# Side-chain swaps in a nanobody against an Mrr-like domain

A protein surface that mixes hydrophobic and charged groups poses a double problem. A binder has to cover the nonpolar side chains while leaving nearby charges with either water or a partner. Our target, the restriction system protein Mrr-like N-terminal domain-containing protein, presents such a site, and our binder is a nanobody. All structures and binding effects here come from computation rather than experiment.

Target sequence: MKKRRKKVAEGEEEPWTKVELLSYLKDAIPYQRILLAALAQVGKEPATSKQVIFLMNEIAKRRPSEGIDKKITGRQIAGARGGLKLRRKQLNKEDIIESSWSSNERDYIYKIKDDYKQIVIDWVKGEKLWIKEEIG

Starting nanobody: QVQLQESGGGLVEAGGSLRLSCLGSGLFDILNRFGWFRQAPGKEREFVASITRISGSTNYADSVKGRFTISRDNAKNTVYLQMSSLKPEDTAVYYCAGGLLPRFDVWGQGTQVTVSS

Predicted complex (target, then binder):
Amino acid sequence: MKKRRKKVAEGEEEPWTKVELLSYLKDAIPYQRILLAALAQVGKEPATSKQVIFLMNEIAKRRPSEGIDKKITGRQIAGARGGLKLRRKQLNKEDIIESSWSSNERDYIYKIKDDYKQIVIDWVKGEKLWIKEEIG
Amino acid sequence: QVQLQESGGGLVEAGGSLRLSCLGSGLFDILNRFGWFRQAPGKEREFVASITRISGSTNYADSVKGRFTISRDNAKNTVYLQMSSLKPEDTAVYYCAGGLLPRFDVWGQGTQVTVSS
Repeated sequence: MKKRRKKVAEGEEEPWTKVELLSYLKDAIPYQRILLAALAQVGKEPATSKQVIFLMNEIAKRRPSEGIDKKITGRQIAGARGGLKLRRKQLNKEDIIESSWSSNERDYIYKIKDDYKQIVIDWVKGEKLWIKEEIG
Repeated sequence: QVQLQESGGGLVEAGGSLRLSCLGSGLFDILNRFGWFRQAPGKEREFVASITRISGSTNYADSVKGRFTISRDNAKNTVYLQMSSLKPEDTAVYYCAGGLLPRFDVWGQGTQVTVSS
């Protein structure tokens, strides 16, 4: 992780248009692509860190062209989110990922914001990172 | 990696009640939805009930609404099916199932429920 989120007054970050978001996603690096692919595929429910890690490893295994040769852990979630945050902050854009602590799960839970979910799903499918039909 | 084992089946008279349990082991906590299915002899397996891990949202087959209740205890890695007002047509092998994606990927071996008239 390079840096903590810069302090920005609430309300200064702008929502994404579809064109802006697709341009942002286009430059995602492999860990970021795999993170977004995992979050796109979990359905309506948020996913815990454990669930995200599991899906990221399944996607990496089935997409060796992404070049992920190490087991993915929570460190890779933090790193991928950090890199995405740096780029969106430079653009003054809001996070497309919601996260919060769940006391019941004793873990963080994550989801793609509803406004952006379908755009990310379509992008993930176009990038051939959708593995839902391949599992199980 | 994930194993599901049902228990609580048996023979019960019509109008009676049973509680089925499904104990998960291994990487149970990666599953985000759970369900019960049943299969009577000579028939296809049918959906009975489902519940989500985090929100606890439930769905039921029309044939069991008002009579069956699905629940879960995530701390105990257990899913339950409380069956009431049982009828002979509820006779089946009941299967516990779980999944991470919006489908069921892991299945138990089943437990027999027999409802006598």

Numbering runs sequentially along each chain, with no antibody scheme. Each variant is built on and compared with the current lead, initially the starting nanobody.

## Leu100 to Gln and Leu101 to His

Swapping Leu100 to Gln and Leu101 to His greatly reduces predicted binding. In the lead, these CDR3 leucines lie against the target's helices: Leu100 on Gln51, Phe54 and Leu55, and Leu101 on Gln41, Leu55, Lys132 and Ile135. The variant cannot be placed reliably. Polar groups probably suit this largely nonpolar patch poorly, though neither swap can be blamed alone.

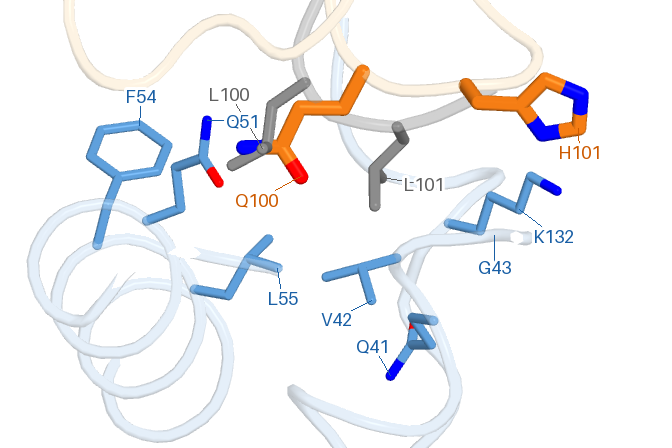
Leu100 to Gln and Leu101 to His are overlaid on the earlier pose, with old side chains gray, new ones orange, and target residues including Gln51, Phe54, Leu55 and Lys132 blue. These views use one predicted model apiece and draw its polar contacts as dashes; the text goes by what most predictions agree on, which may be fewer bonds.

## Ile54 to Leu

Changing Ile54 to Leu in CDR2 leaves predicted binding about the same. Isoleucine rests against target Pro46, Glu105 and Ile109, and leucine keeps the first two contacts. A similarly sized hydrocarbon seems to serve about as well, and the lead retains Ile54.

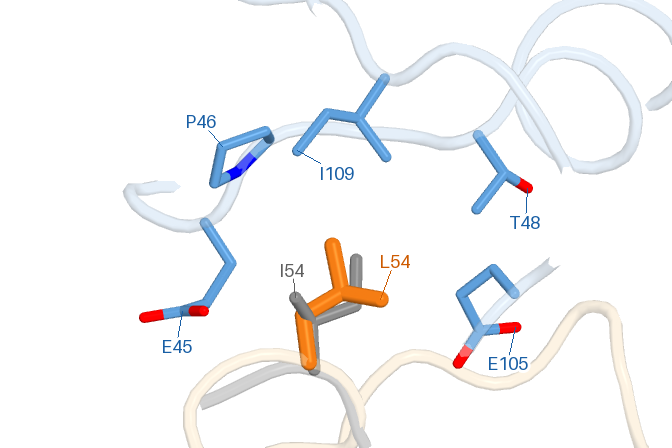
Ile54 to Leu is shown near target Pro46, Glu105 and Ile109.

## Thr52 to Lys and Asp105 to Leu

The variant combining Thr52 to Lys in CDR2 with Asp105 to Leu in CDR3 ranks about level with the lead. Lys52 loses threonine's contact with target Glu45. Where Asp105 only grazes target Gly136, Leu105 meets target Phe54 and Ile131 and makes a backbone hydrogen bond to Arg62.

The pose also shifts. CDR1 gains packing but loses a hydrogen bond, and binder Arg53 loses its salt bridge to target Glu105. Gains and losses may cancel, and neither swap is kept.

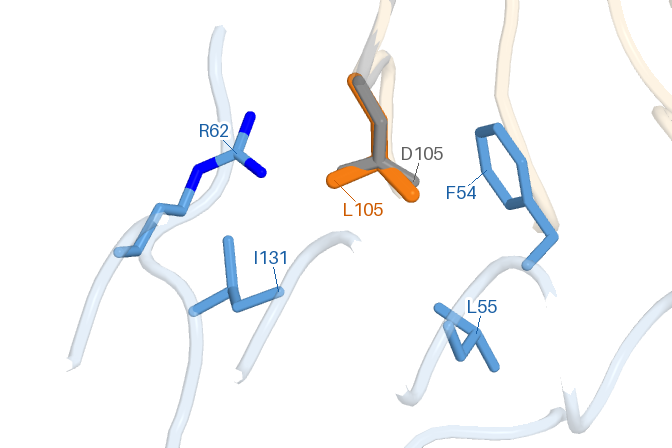
Asp105 to Leu appears by target Phe54, Leu55, Arg62 and Ile131, with the old binder overlaid on the new pose.

## Arg103 to Tyr and Asp105 to Gly

With Arg103 to Tyr and Asp105 to Gly in CDR3, predicted binding is essentially unchanged. Tyr103 preserves arginine's hydrogen bond to the backbone of target Ile135 and adds packing there, while Gly105, like aspartate, just brushes target Gly136. Binder Ile30 loses its backbone hydrogen bond to target Gln51. The lead stays as it is.

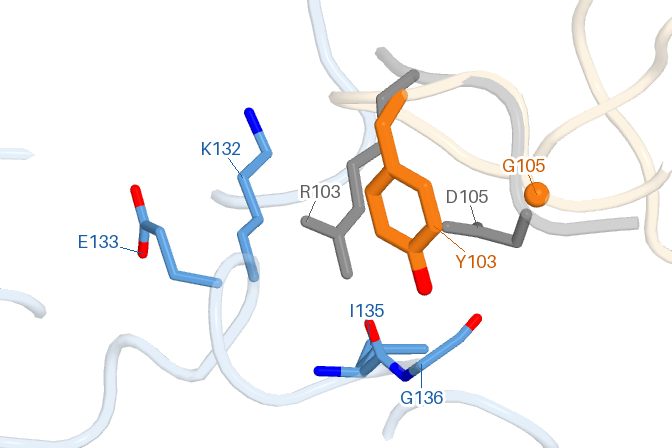
Arg103 to Tyr and Asp105 to Gly are drawn with target Lys132, Glu133, Ile135 and Gly136.

## Ile30 to Gln and Ser55 to Arg

Together, Ile30 to Gln and Ser55 to Arg are computed to be strongly unfavorable. In the lead, Ile30 in CDR1 leans on target Phe54 and hydrogen-bonds through its backbone to Gln51. Ser55 in CDR2 bonds to target Glu45 through both backbone and side chain. The variant gives no trustworthy pose, so lost hydrophobic contact at 30 and a poorly accommodated long cation at 55 both remain possible causes.

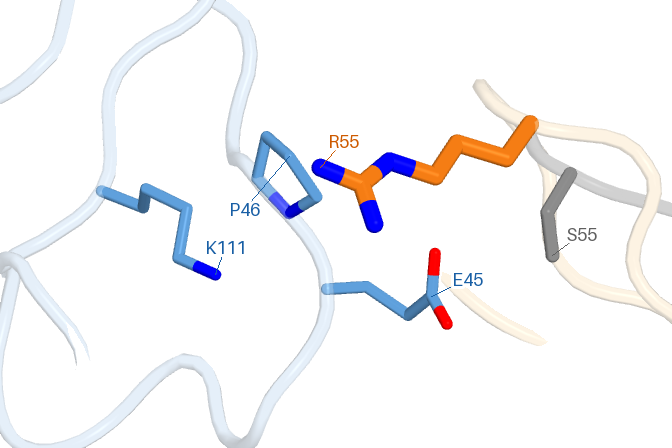
Ser55 to Arg is shown with target Glu45, Pro46 and Lys111.

## Ile54 to Asn

Swapping Ile54 to Asn makes the modelled interaction much weaker. No dependable pose shows what becomes of isoleucine's contacts with target Pro46, Glu105 and Ile109. Since leucine is tolerated, this position probably needs nonpolar surface: burying an amide is costly unless it finds hydrogen-bond partners.

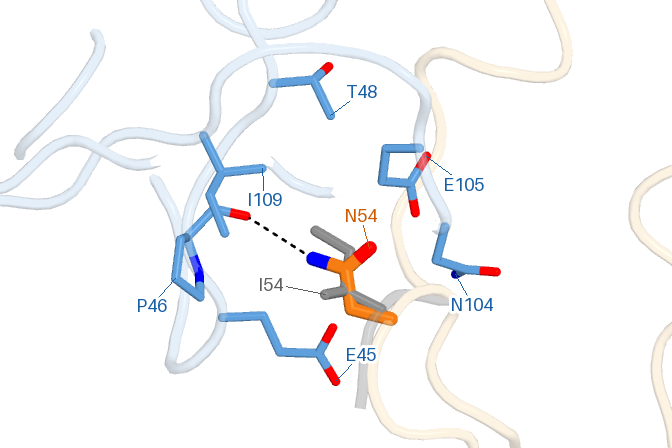
Ile54 to Asn appears among target residues including Pro46, Glu105 and Ile109.

## Asn32 to Thr

The CDR1 variant Asn32 to Thr ranks lower. Asparagine only skims target Val42 and Gln51, and the variant's placement is uncertain, so the contacts do not explain the drop. The starting nanobody remains the current lead.

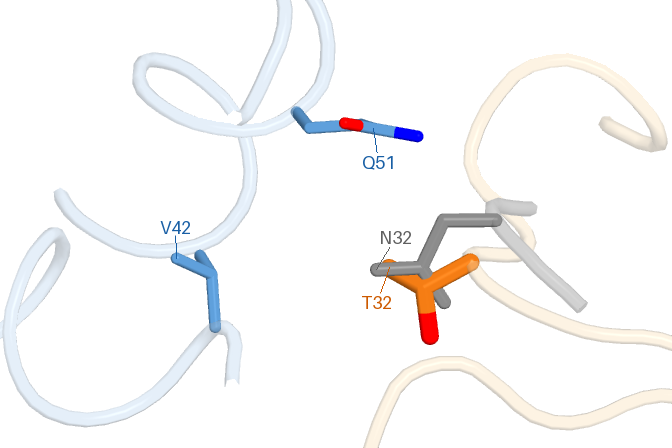
Asn32 to Thr is drawn beside target Val42 and Gln51.

## Ile30 to Val and Ser55 to Tyr

Pairing Ile30 to Val with Ser55 to Tyr improves predicted binding, and this variant becomes the current lead. Val30 maintains isoleucine's contacts with target Gln51 and Phe54. Tyr55 keeps the backbone hydrogen bond to target Glu45 and trades serine's side-chain bond for packing against Glu45 and Pro46. Aromatic rings often sit well on proline.

Binder Thr52 and Ile54 also gain hydrogen bonds to target Glu45, and binder Leu27 reaches target Phe54, while binder Arg103 loses its bond to target Ile135. This variant alone cannot divide the credit between the swaps.

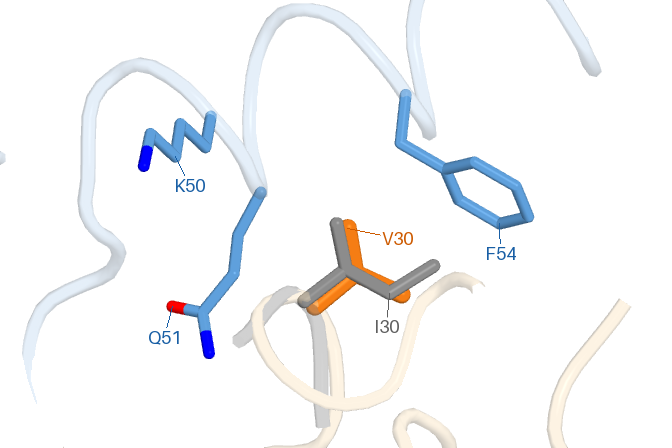
Ile30 to Val is shown with target Lys50, Gln51 and Phe54.

## Asp105 to Ser

On its own, Asp105 to Ser is computed to be favorable and is carried forward. Aspartate has no lasting target contact in this lead, and serine only grazes target Gly136. Removing a negative charge near the end of the target chain might help, but direct contacts offer little explanation.

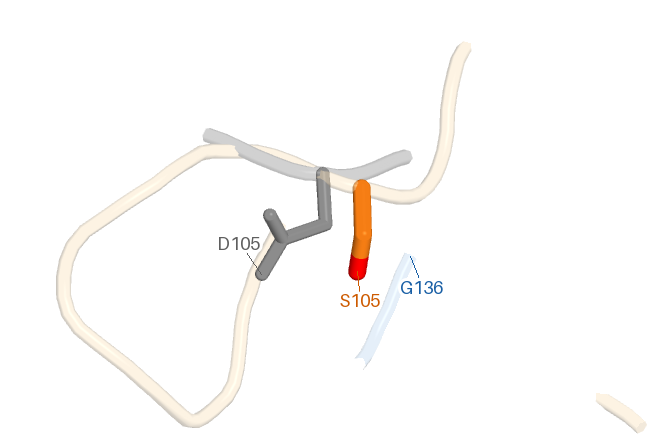
Asp105 to Ser appears near target Gly136.

## Tyr55 to Lys

Changing Tyr55 to Lys is predicted to diminish binding sharply. Lysine retains the backbone hydrogen bond and packing with target Glu45 but loses Pro46, and binder Ile54 parts from target Ile109. No salt bridge appears despite the neighboring glutamate. Covering this target loop seems to matter more than matching its charge, and Tyr55 stays.

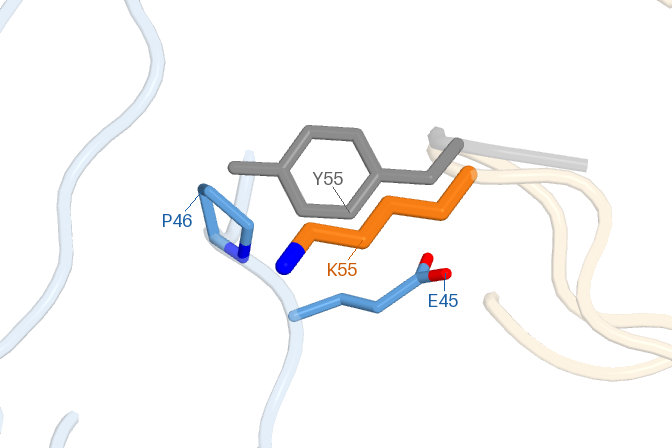
Tyr55 to Lys is drawn with target Glu45 and Pro46.

## Val30 to Ile

Reverting Val30 to Ile leaves predicted binding about unchanged. Both side chains touch target Phe54, and here isoleucine also shows the backbone hydrogen bond to target Gln51. Their near equivalence points to Tyr55 as the source of the earlier paired gain. The lead keeps Val30.

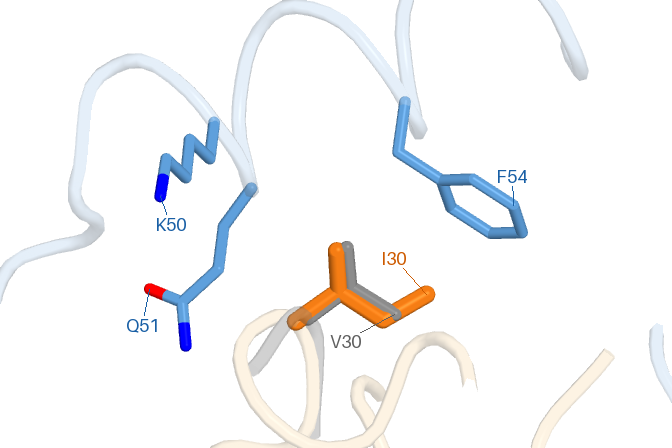
Val30 to Ile is shown beside target Lys50, Gln51 and Phe54.

## Gly56 to Arg

The CDR2 swap Gly56 to Arg ranks about the same and is not adopted. Glycine lightly touches target Glu45, whereas arginine finds no stable partner and presumably faces solvent. Framework Asn74 gains a hydrogen bond to the backbone of target Asn104, without evident benefit.

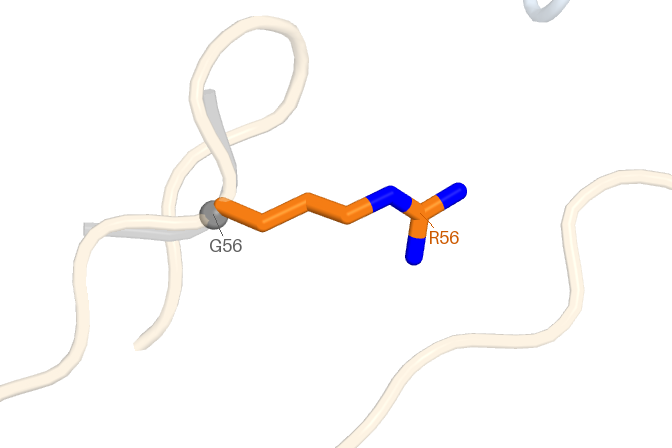
Gly56 to Arg is shown with no target residue close enough to draw.

## Arg103 to Tyr

Made singly, Arg103 to Tyr weakens the modelled interaction. Arginine brushes target Glu133 and Gly136, while tyrosine settles against target Lys132, so added packing is no guarantee of a gain. The neutral result alongside Gly105 may reflect compensation by that swap or the different lead. Arg103 is retained.

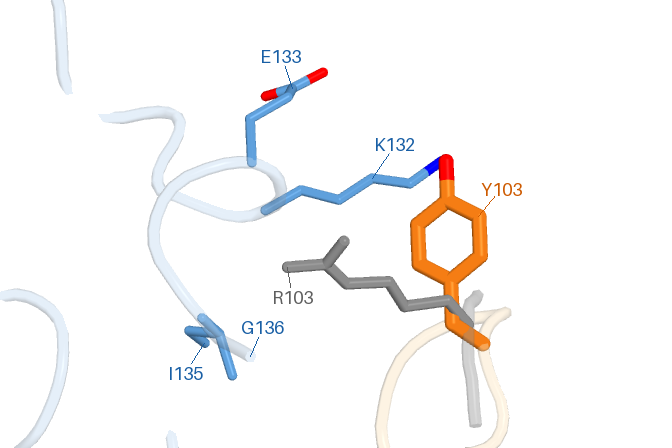
Arg103 to Tyr appears with target Lys132, Glu133, Ile135 and Gly136.

## Pro102 to Lys

Swapping Pro102 to Lys in CDR3 is predicted to boost binding, giving a new lead. Proline rests on target Lys132, whereas lysine lies against target Ile135 and Gly136. Framework Arg72 also gains a salt bridge to target Glu105. A longer side chain and a freer backbone may both help the nanobody seat itself.

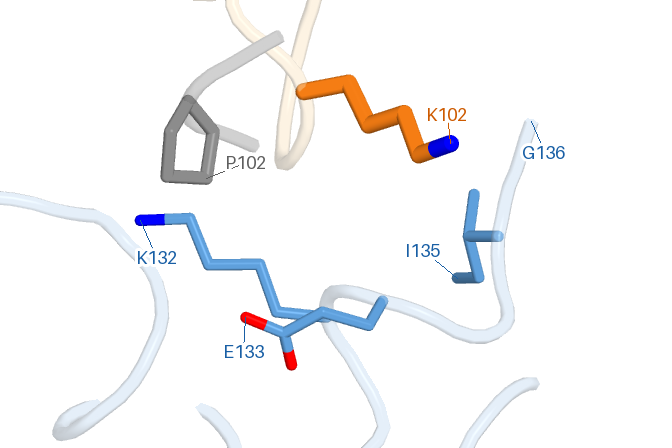
Pro102 to Lys is drawn near target Lys132, Glu133, Ile135 and Gly136.

## Leu101 to Gln

With Leu101 to Gln, predicted binding is reduced. Leucine nestles among target Gln41, Leu55, Ile131, Lys132 and Ile135. Glutamine forms hydrogen bonds with target Gln41, Ile131 and Glu133 but gives up the packing on the hydrophobic side chains. The new bonds probably cannot repay that loss plus the cost of stripping water from an amide. Leu101 stays.

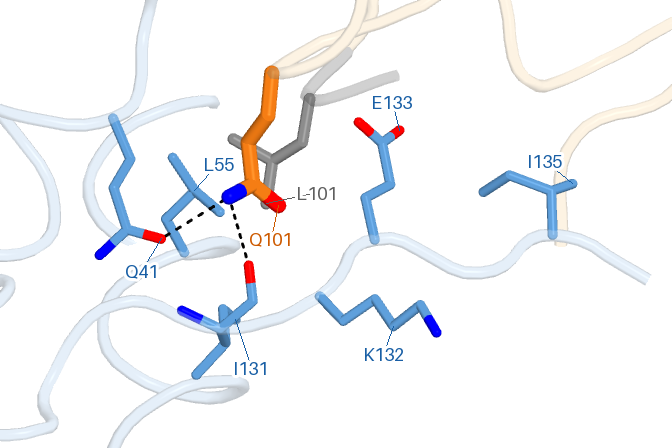
Leu101 to Gln is shown among target Gln41, Leu55, Ile131, Lys132, Glu133 and Ile135.

## Arg103 to Ser

Shortening Arg103 to Ser is computed to be roughly neutral. Neither residue holds a persistent target contact in this comparison, which suggests that arginine's charge is dispensable even though tyrosine alone is disfavored. The lead is unchanged.

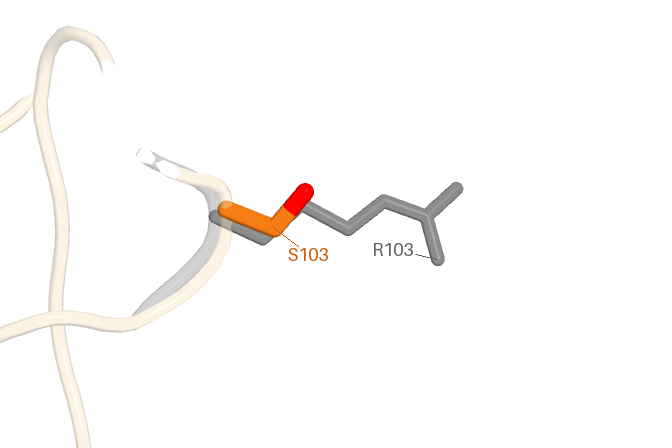
Arg103 to Ser appears without target residues, none being near enough to draw.

## Gly99 to Ser

The CDR3 variant Gly99 to Ser ranks higher and becomes the current lead. Glycine makes no regular target contact, and serine merely skims target Gly136. Binder Lys102, however, gains packing on target Lys132, a salt bridge to Glu133 and a backbone-to-backbone hydrogen bond with Gly136.

In exchange, binder Val30 and Asn32 lose hydrogen bonds to target Gln51 and Val42, respectively, and binder Leu100 leaves target Leu55. Serine may act indirectly, favoring a loop shape that positions Lys102.

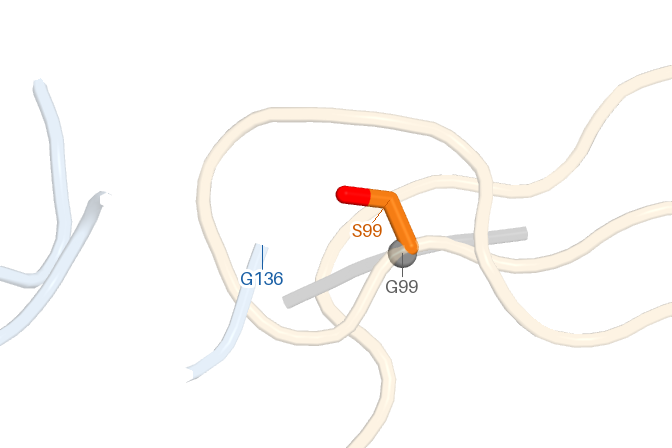
Gly99 to Ser is drawn beside target Gly136.

## Ser105 to His

Changing Ser105 to His is computed to be unfavorable, so serine remains. Both residues graze target Gly136, and histidine also brushes Ile135. Binder Ser57 even gains a hydrogen bond to target Glu45. These contacts leave the decline unexplained.

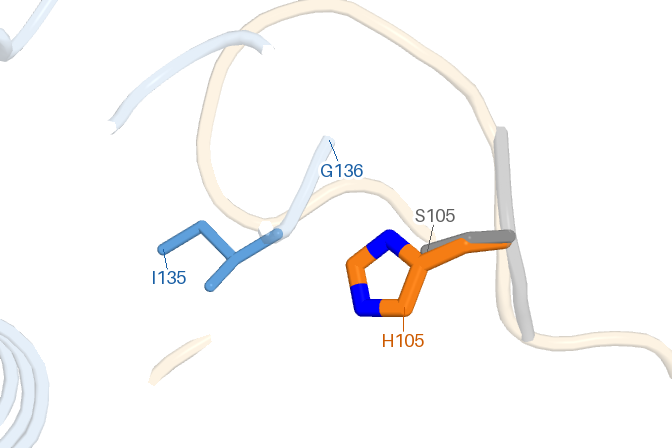
Ser105 to His is shown near target Ile135 and Gly136.

## The resulting design

The best design overall carries Ile30 to Val, Ser55 to Tyr, Gly99 to Ser, Pro102 to Lys and Asp105 to Ser. It ranks far higher than the start, and its interface is predicted with confidence.

Final nanobody: QVQLQESGGGLVEAGGSLRLSCLGSGLFDVLNRFGWFRQAPGKEREFVASITRIYGSTNYADSVKGRFTISRDNAKNTVYLQMSSLKPEDTAVYYCAGSLLKRFSVWGQGTQVTVSS

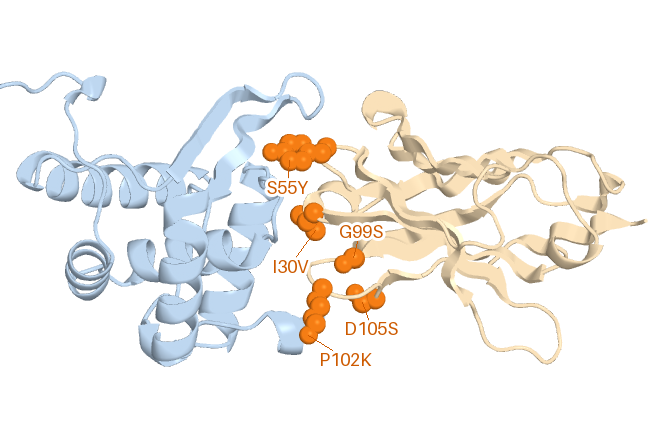
The final complex shows the target in pale blue and the binder in pale orange, with side chains that differ from the start as orange spheres.

## What this target wants from a binder

Against the target's helices, the predictions favor aliphatic side chains: binder Leu100 and valine or isoleucine at 30 on target Phe54, and binder Leu101 on target Leu55, Lys132 and Ile135. At the target loop holding Glu45 and Pro46, they favor isoleucine or leucine at binder position 54 and tyrosine at 55, with CDR2 hydrogen-bonding to Glu45.

Modelled salt bridges flank these patches, joining binder Asp29 to target Lys50, binder Arg53 and Arg72 to target Glu105, and binder Lys102 to target Glu133. Of these binder positions, only 102 is tested by a swap. Serine is favored at binder positions 99 and 105 despite little direct contact.

In the binder, the predictions argue against polar replacements at 54 and 101, lysine at 55, threonine at 32, tyrosine alone at 103 and histidine at 105. Glutamine at 30 or 100 and arginine at 55 are also suspect, though seen only in paired swaps. Overall, they favor keeping the nonpolar patches covered over trading that packing for extra hydrogen bonds or charge.